Tuning a minibinder against a DUF6942 family protein

The target is a DUF6942 family protein from Aliamphritea, or possibly one domain of it. Its sequence is: MNERLSSLGNPHAEIRLYLPTPPALENGWQGYDDTVRQNGNHWRKILIILSKIVAQTDDWRYHRDNRLLESEAIDFSNQLNSRAALHLVAGKASWERLGLVRADQSPADAGFTALDDSTVLWRRDNLILTPYPDYRQFPNRQIDCLRSALGNDLR

The binder is a 91-residue minibinder that starts as: NYPLIDVEVYQDENGEIELVLDFDDDGNVLIIKFPAGFSPEQIVKEMKKAVKKYEGKYVIVDISGPSPKEPLTEEELEEIKESVREYFKNN

The two are predicted to dock like this:
Amino acid sequence: MNERLSSLGNPHAEIRLYLPTPPALENGWQGYDDTVRQNGNHWRKILIILSKIVAQTDDWRYHRDNRLLESEAIDFSNQLNSRAALHLVAGKASWERLGLVRADQSPADAGFTALDDSTVLWRRDNLILTPYPDYRQFPNRQIDCLRSALGNDLR
Amino acid sequence: NYPLIDVEVYQDENGEIELVLDFDDDGNVLIIKFPAGFSPEQIVKEMKKAVKKYEGKYVIVDISGPSPKEPLTEEELEEIKESVREYFKNN
């Protein structure tokens, strides 16, 4: 019998990232290296991109290796967690799963405002729509744009 | 020349291919886009040229080619990834 995780990280996190599928974790969360060992490069990219977004300094490697998921969370459920101040909803599948944008609808038509000139980041209130966290869809310039939108005093 | 961390291949409904080579944790990826109709061998050949030219920086390369008829099979997509991995293992 497999138990499916509904979330990882700080249950009181102010920033939550929504993804569709949890990683395989034999003994629960044991950090970045353990997660990548069990899940490969798919989760390597997710965790690196998350670290780049939320790290308090430019040293995202320090955050990844020493602080990951201490003050943020990843959520795999079908509902927004009202305790979070900010929701990062990554990828069109999660936008649709959470009822934020229909498959045949643009984010603008759903009331979101573009945060960037290339229109890959969108915001409505405390909801931010992002690409899925891989570099093909979410390059560094857009990661930097999101980080700036979250402000200089990120955690 | 570059150590390869990951290779991915994506095919859309029209048979167009994106080959994604990931070289480091800093987000330096090479994305090579092919129209449909390129064989796995042709895709790997163009990949080798692009790798030599761009040194693993974030770059999108569009390849031109003939009008295609059929998408590649899942087996052919895996063949591409395996050939790419082998190329970097032997550098």

The target's site is rich in positive charge. Its helices supply Asn41, Arg44, Lys45, Ile48, Lys52, Trp60, Arg61 and Asn140, and its loops add Asp134, Tyr135, Arg136 and Pro139. The binder meets this surface with four strands and an acidic loop.

All structures and outcomes here are computed, and none has been checked by experiment. Each mutant makes a few swaps in the running best, which at first is the starting design, and is compared with it.

1. Problem: The binder's Glu8 forms a salt bridge with target Lys45. Its Asp26 forms another with target Arg61 and makes backbone hydrogen bonds to Lys52 and Asn140. Is there any binding penalty from E8T/D26N? Solution: Yes, a penalty is predicted, and the starting design stays. The mutant has no reliable docked position. Both swaps remove a negative charge, which probably weakens attraction to this basic site.

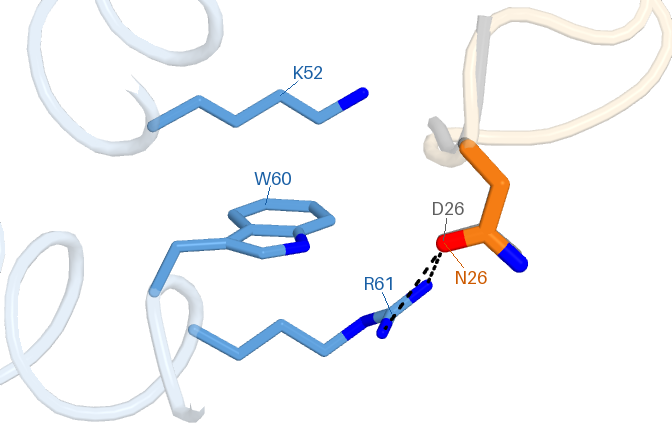
D26N beside target Lys52, Trp60 and Arg61, with the old side chain in gray, the new one in orange and target residues in blue. Dashes in these pictures mark polar contacts in a single prediction; the text counts only contacts that most of the models share.

2. Problem: E8N/I31W changes the binder's Glu8, the partner of target Lys45, and its Ile31, which rests against target Arg136. Might this mutant bind more poorly? Solution: Yes, poorer binding is expected, so it is dropped. Its placement is uncertain. Asparagine cannot form a salt bridge, and tryptophan may be too bulky for the space isoleucine fills.

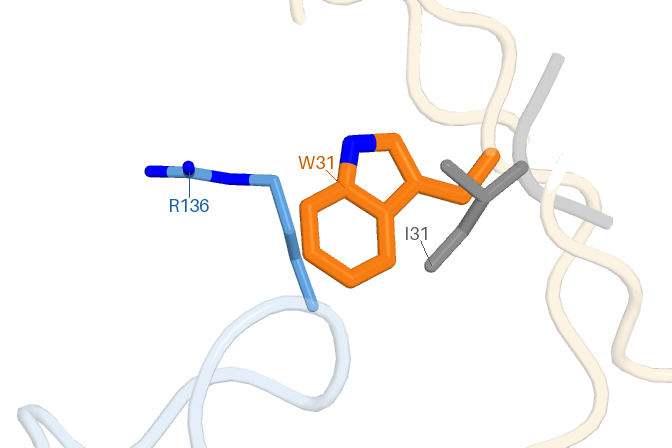
I31W next to target Arg136.

3. Problem: Binder Asp6 lies against target Asn41, and binder Tyr10 against target Arg136. Does D6S/Y10Q gain or lose affinity? Solution: It loses predicted affinity and is set aside. No dependable complex emerges. An aromatic ring offers arginine a broad surface that glutamine lacks, which may matter, as may the loss of another acid.

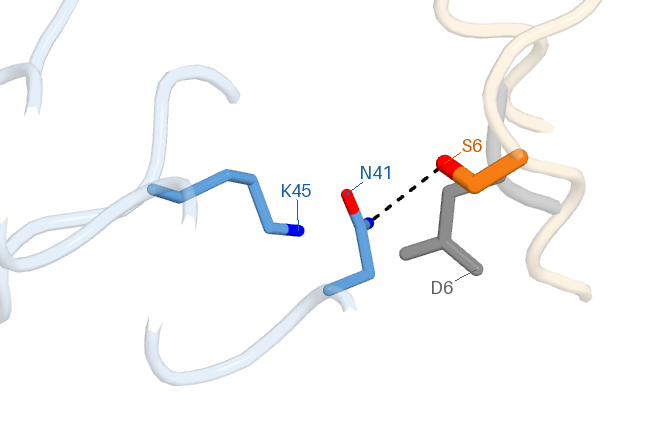
D6S with target Asn41 and Lys45.

4. Problem: I5K/V20R/D26F/Y58Q replaces the binder's Ile5, Val20, Asp26 and Tyr58, whose target partners include Arg44, Arg136, Arg61 and Pro139, respectively. Is this mutant going to bind worse? Solution: Yes, worse by prediction, and the running best stands. The new contacts cannot be read with confidence. Adding positive charges while removing an acid plausibly repels the target, though no single swap can be blamed.

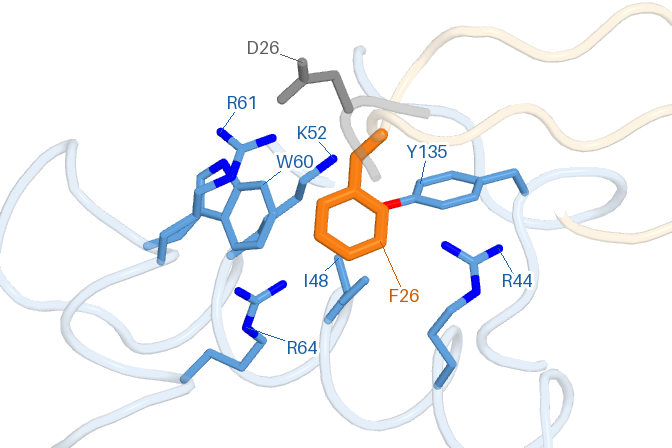
D26F, laid onto the earlier design's pose, among target residues including Lys52, Trp60 and Arg61.

5. Problem: Binder Glu18 forms a salt bridge with target Arg136, while binder Tyr58 leans on target Pro139. The claim is that E18R/Y58R beats the running best. Agree or disagree? Solution: Disagree; it is predicted to bind worse and is discarded. It settles into no convincing arrangement. Arginine at binder position 18 would face another arginine, probably turning attraction into repulsion.

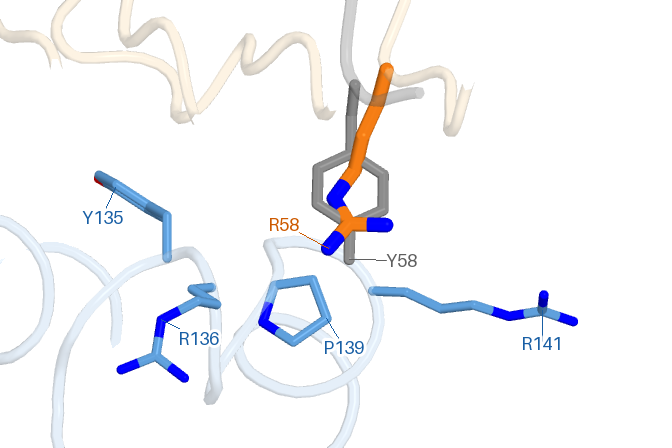
Y58R near target Tyr135, Arg136, Pro139 and Arg141.

6. Problem: E8T/Y10V alters the binder's first strand, where Glu8 pairs with target Lys45 and Tyr10 touches target Arg136. Does it reduce the binder's hold? Solution: Yes, the modelled hold is reduced, and neither swap is kept. The docking is unclear. Threonine and valine generally suit strands, but both are short and uncharged and may fail to reach these partners.

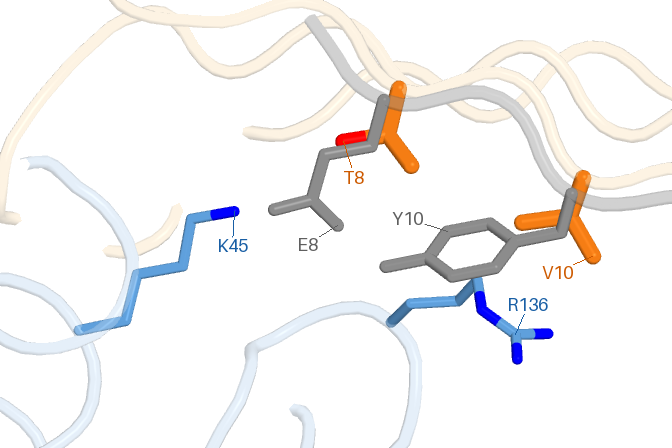
E8T/Y10V with target Lys45 and Arg136.

7. Problem: Binder Asp6 touches target Asn41. In the binder's loop, Asp25 forms salt bridges with target Arg44 and Arg64, nestles against Ile48 and Trp60, and makes backbone hydrogen bonds to Lys52 and Tyr135. Any penalty from D6G/D25P? Solution: Yes, a computed penalty, so the mutant goes no further. No trustworthy binding geometry results. Proline removes both a charge and a backbone NH from a well-connected position, and glycine may loosen the first strand.

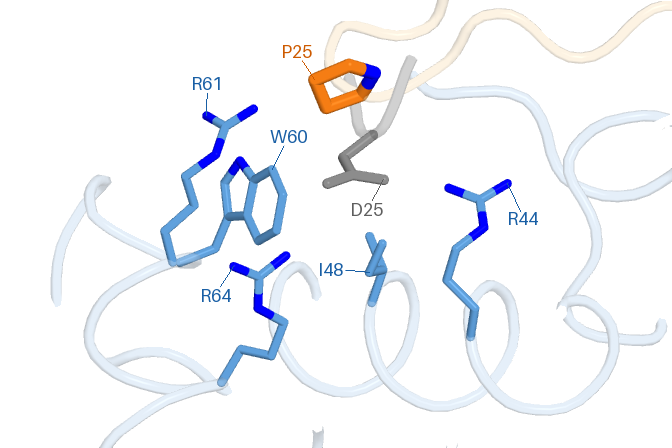
D25P, superimposed on the earlier design's pose, with target Arg44, Ile48, Trp60, Arg61 and Arg64.

8. Problem: The binder's Gly27 only grazes target Lys52, Tyr135 and Asn140, and its Tyr58 sits against target Pro139. Might G27K/Y58M bind more poorly? Solution: Yes, weaker binding is expected, and the running best is unchanged. Where the mutant sits is unresolved. A new lysine near target Lys52 could be repelled, and methionine gives up the flat ring that often pairs well with proline.

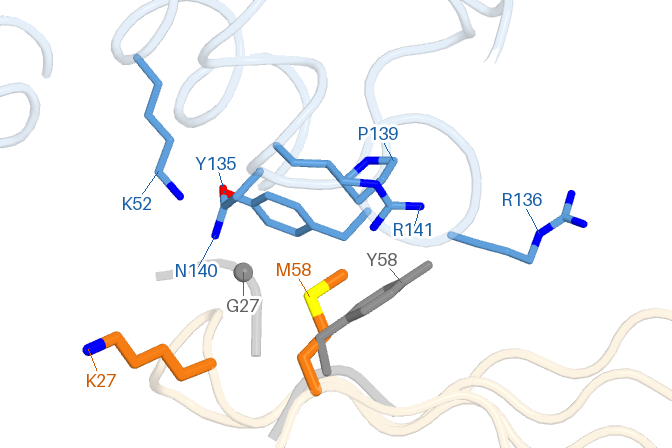
G27K/Y58M, laid onto the earlier design's pose, with target residues including Lys52, Tyr135, Pro139 and Asn140.

9. Problem: D26E/G27D/I31L/Y58S changes binder Asp26, paired with target Arg61, and its lightly engaged neighbour Gly27. It also replaces binder Ile31 and Tyr58, which touch target Arg136 and Pro139. Is affinity gained or lost? Solution: Predicted affinity is lost, and the swaps are dropped. The interface is too uncertain to describe. Extra negative charge is apparently not enough; the loop's shape or the ring at binder position 58 may matter too.

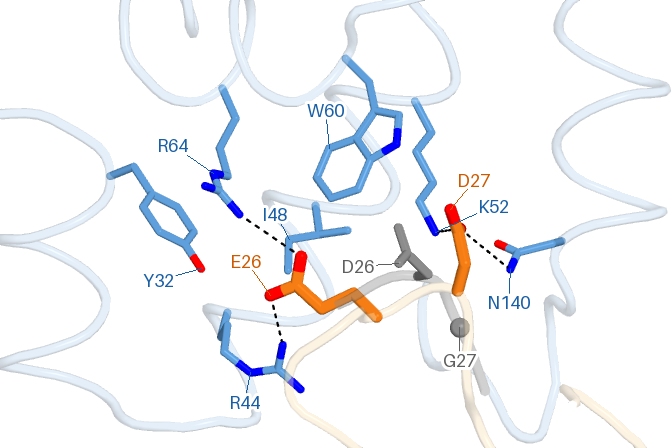
D26E/G27D among target residues including Arg44, Lys52, Trp60 and Asn140.

10. Problem: Binder Tyr10 lies against target Arg136, while binder Asp22 and Asp26 form salt bridges with target Arg44 and Arg61. Will Y10R/D22L/D26N bind worse? Solution: Yes, it is modelled as worse and is not kept. It finds no well-defined position on the target. Every swap makes the binder less negative, a likely handicap opposite so many arginines.

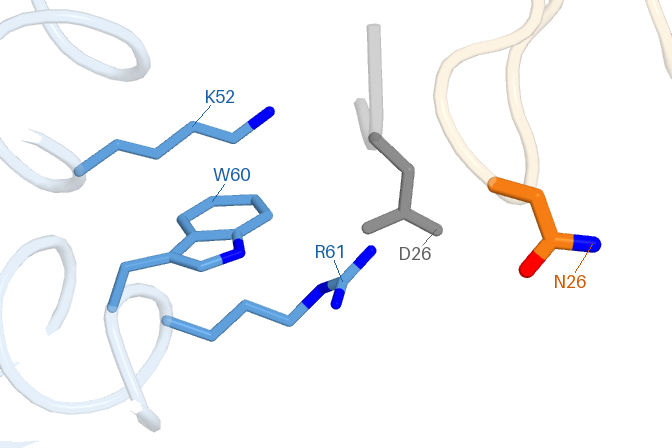
D26N, overlaid on the earlier design's pose, with target Lys52, Trp60 and Arg61.

11. Problem: E8V/Y10R/E18N/Y58W replaces the binder acids paired with target Lys45 and Arg136, plus the tyrosines touching target Arg136 and Pro139. Suppose someone calls it a better binder than the running best. Agree or disagree? Solution: Disagree; its computed binding is worse, so it is set aside. Its contacts cannot be assigned reliably. Lost salt bridges and an added positive charge could explain this, whatever the tryptophan contributes.

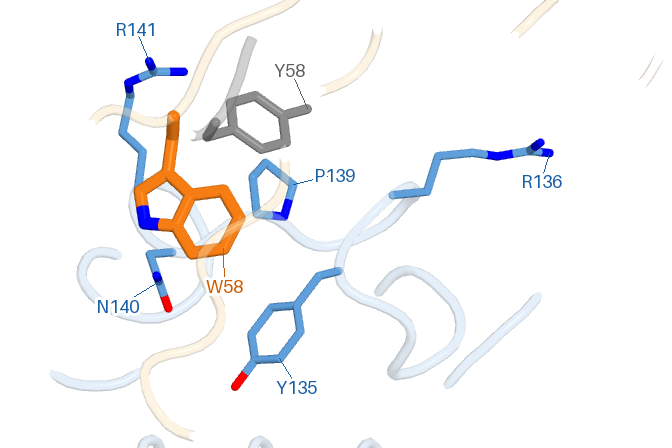
Y58W with target residues including Tyr135, Arg136 and Pro139.

12. Problem: Binder Ile5 rests against target Arg44, and binder Tyr58 against target Pro139. Does I5L/Y58F loosen the binder's hold? Solution: No, the predicted hold becomes firmer, and this mutant is the new running best. Leu5 makes a backbone hydrogen bond to target Asn41, and Phe58 keeps a ring against Pro139. These conservative swaps preserve every acid and may let the strands seat better, but their effects cannot be separated.

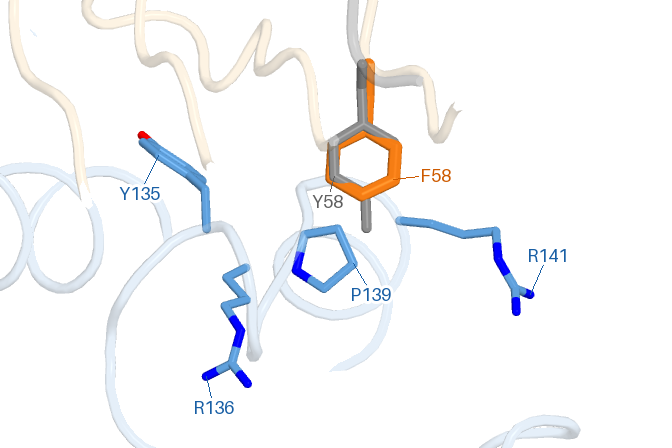
Y58F beside target Tyr135, Arg136, Pro139 and Arg141.

13. Problem: Binder Glu18 forms a salt bridge with target Arg136, whereas binder Val59 and Pro68 make no lasting contact with the target. Any penalty from E18D/V59T/P68G? Solution: None; it brings a large predicted bonus and becomes the running best. Asp18 keeps the salt bridge and now also presses against Arg136, so the shorter acid may fit more snugly. Binder Thr59 and Gly68 still lack steady target contacts, but could contribute by changing the binder's shape or flexibility.

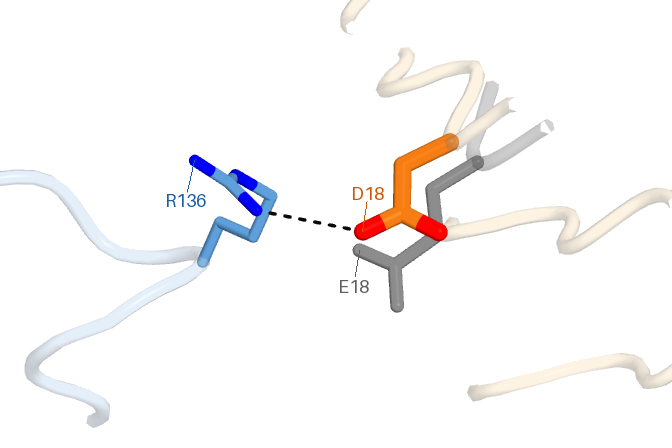
E18D beside target Arg136.

14. Problem: Binder Gln11 has no consistent target partner, and binder Phe58 touches target Pro139. Might Q11E/F58Y bind more poorly? Solution: No; binding is expected to be similar, and the running best stays. The restored Tyr58 touches Pro139 as phenylalanine does, and Glu11 finds no partner. Either ring seems to serve here.

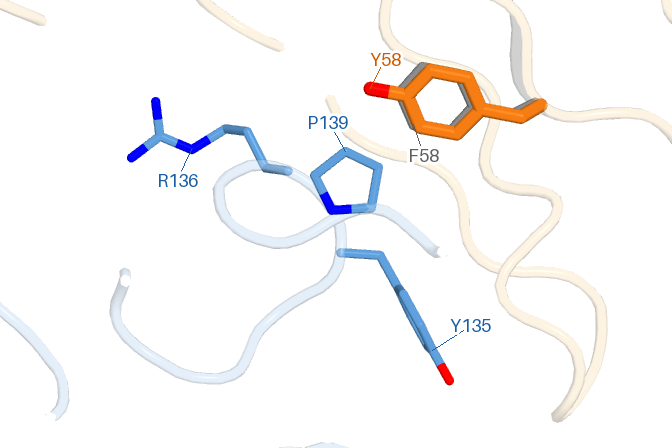
F58Y with target Tyr135, Arg136 and Pro139.

15. Problem: In the running best, Leu5 makes a backbone hydrogen bond to target Asn41, Glu8 only brushes target Lys45, and Asp26 pairs with target Arg61. Does L5I/E8D/D26A gain or lose affinity? Solution: It loses modelled affinity and is dropped. Ile5 keeps the hydrogen bond, and Asp8 gains a salt bridge with Lys45. Ala26 retains backbone hydrogen bonds to target Lys52 and Asn140 but loses the Arg61 salt bridge. That loss is the likeliest cause, though it is not tested alone.

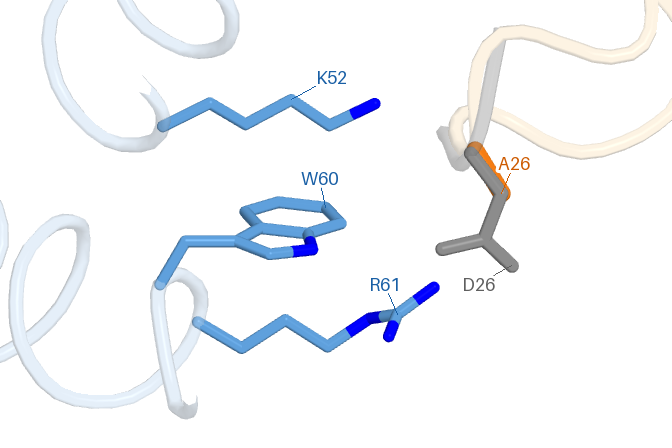
D26A near target Lys52, Trp60 and Arg61.

16. Problem: P3S/K53G/F58Y/D62Y changes binder Phe58, which lies against target Pro139, along with binder Pro3, Lys53 and Asp62, none in steady contact with the target. Is it going to bind worse? Solution: No, it is predicted to bind better and becomes the running best. Tyr58 touches target Arg136 and Pro139 and hydrogen-bonds to the Arg136 backbone; the other new residues have no regular target partners. Binder Asp22 moves its salt bridge from target Arg44 to Lys45 and meets Tyr135. Binder Asp25 loses its bridge to target Arg64 but takes over from Asp26 in backbone bonding to target Lys52. The tyrosine hydroxyl may help, yet mutant 14 includes the same swap without a gain, so the other swaps may shift how the binder sits.

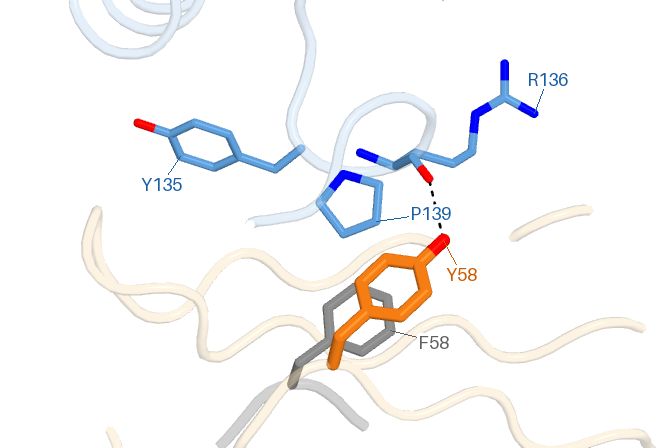
F58Y alongside target Tyr135, Arg136 and Pro139.

The best design overall is mutant 16, which has a confidently modelled interface and is predicted to bind far better than the start. It carries P3S/I5L/E18D/K53G/V59T/D62Y/P68G, with position 58 back at tyrosine. Its sequence is: NYSLLDVEVYQDENGEIDLVLDFDDDGNVLIIKFPAGFSPEQIVKEMKKAVKGYEGKYTIVYISGPSGKEPLTEEELEEIKESVREYFKNN

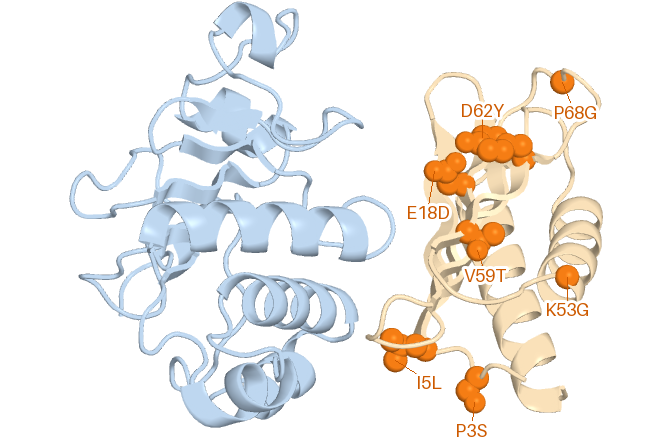
The whole final complex, with the target in pale blue, the binder in pale orange and side chains that differ from the start as orange spheres.

What does this target want? The predictions favor well-placed acids facing its basic residues. Binder Asp6, Glu8 and Asp22 gather around target Lys45, while binder Asp18, Asp25 and Asp26 pair with target Arg136, Arg44 and Arg61, respectively. Asp25 also fits against target Ile48, Trp60 and Tyr135.

They also favor nonpolar and aromatic support: binder Tyr10, Val20 and Ile31 around target Arg136, binder Leu5 against target Arg44, and binder Val29 against target Tyr135. At binder position 58, tyrosine or phenylalanine suits target Pro139.

The cautions are inferences, since every mutant combines swaps. The predictions argue against putting lysine or arginine on the binding face, neutralizing its acids, trading away its small aromatic rings, or reshaping the binder loop from Asp25 to Gly27.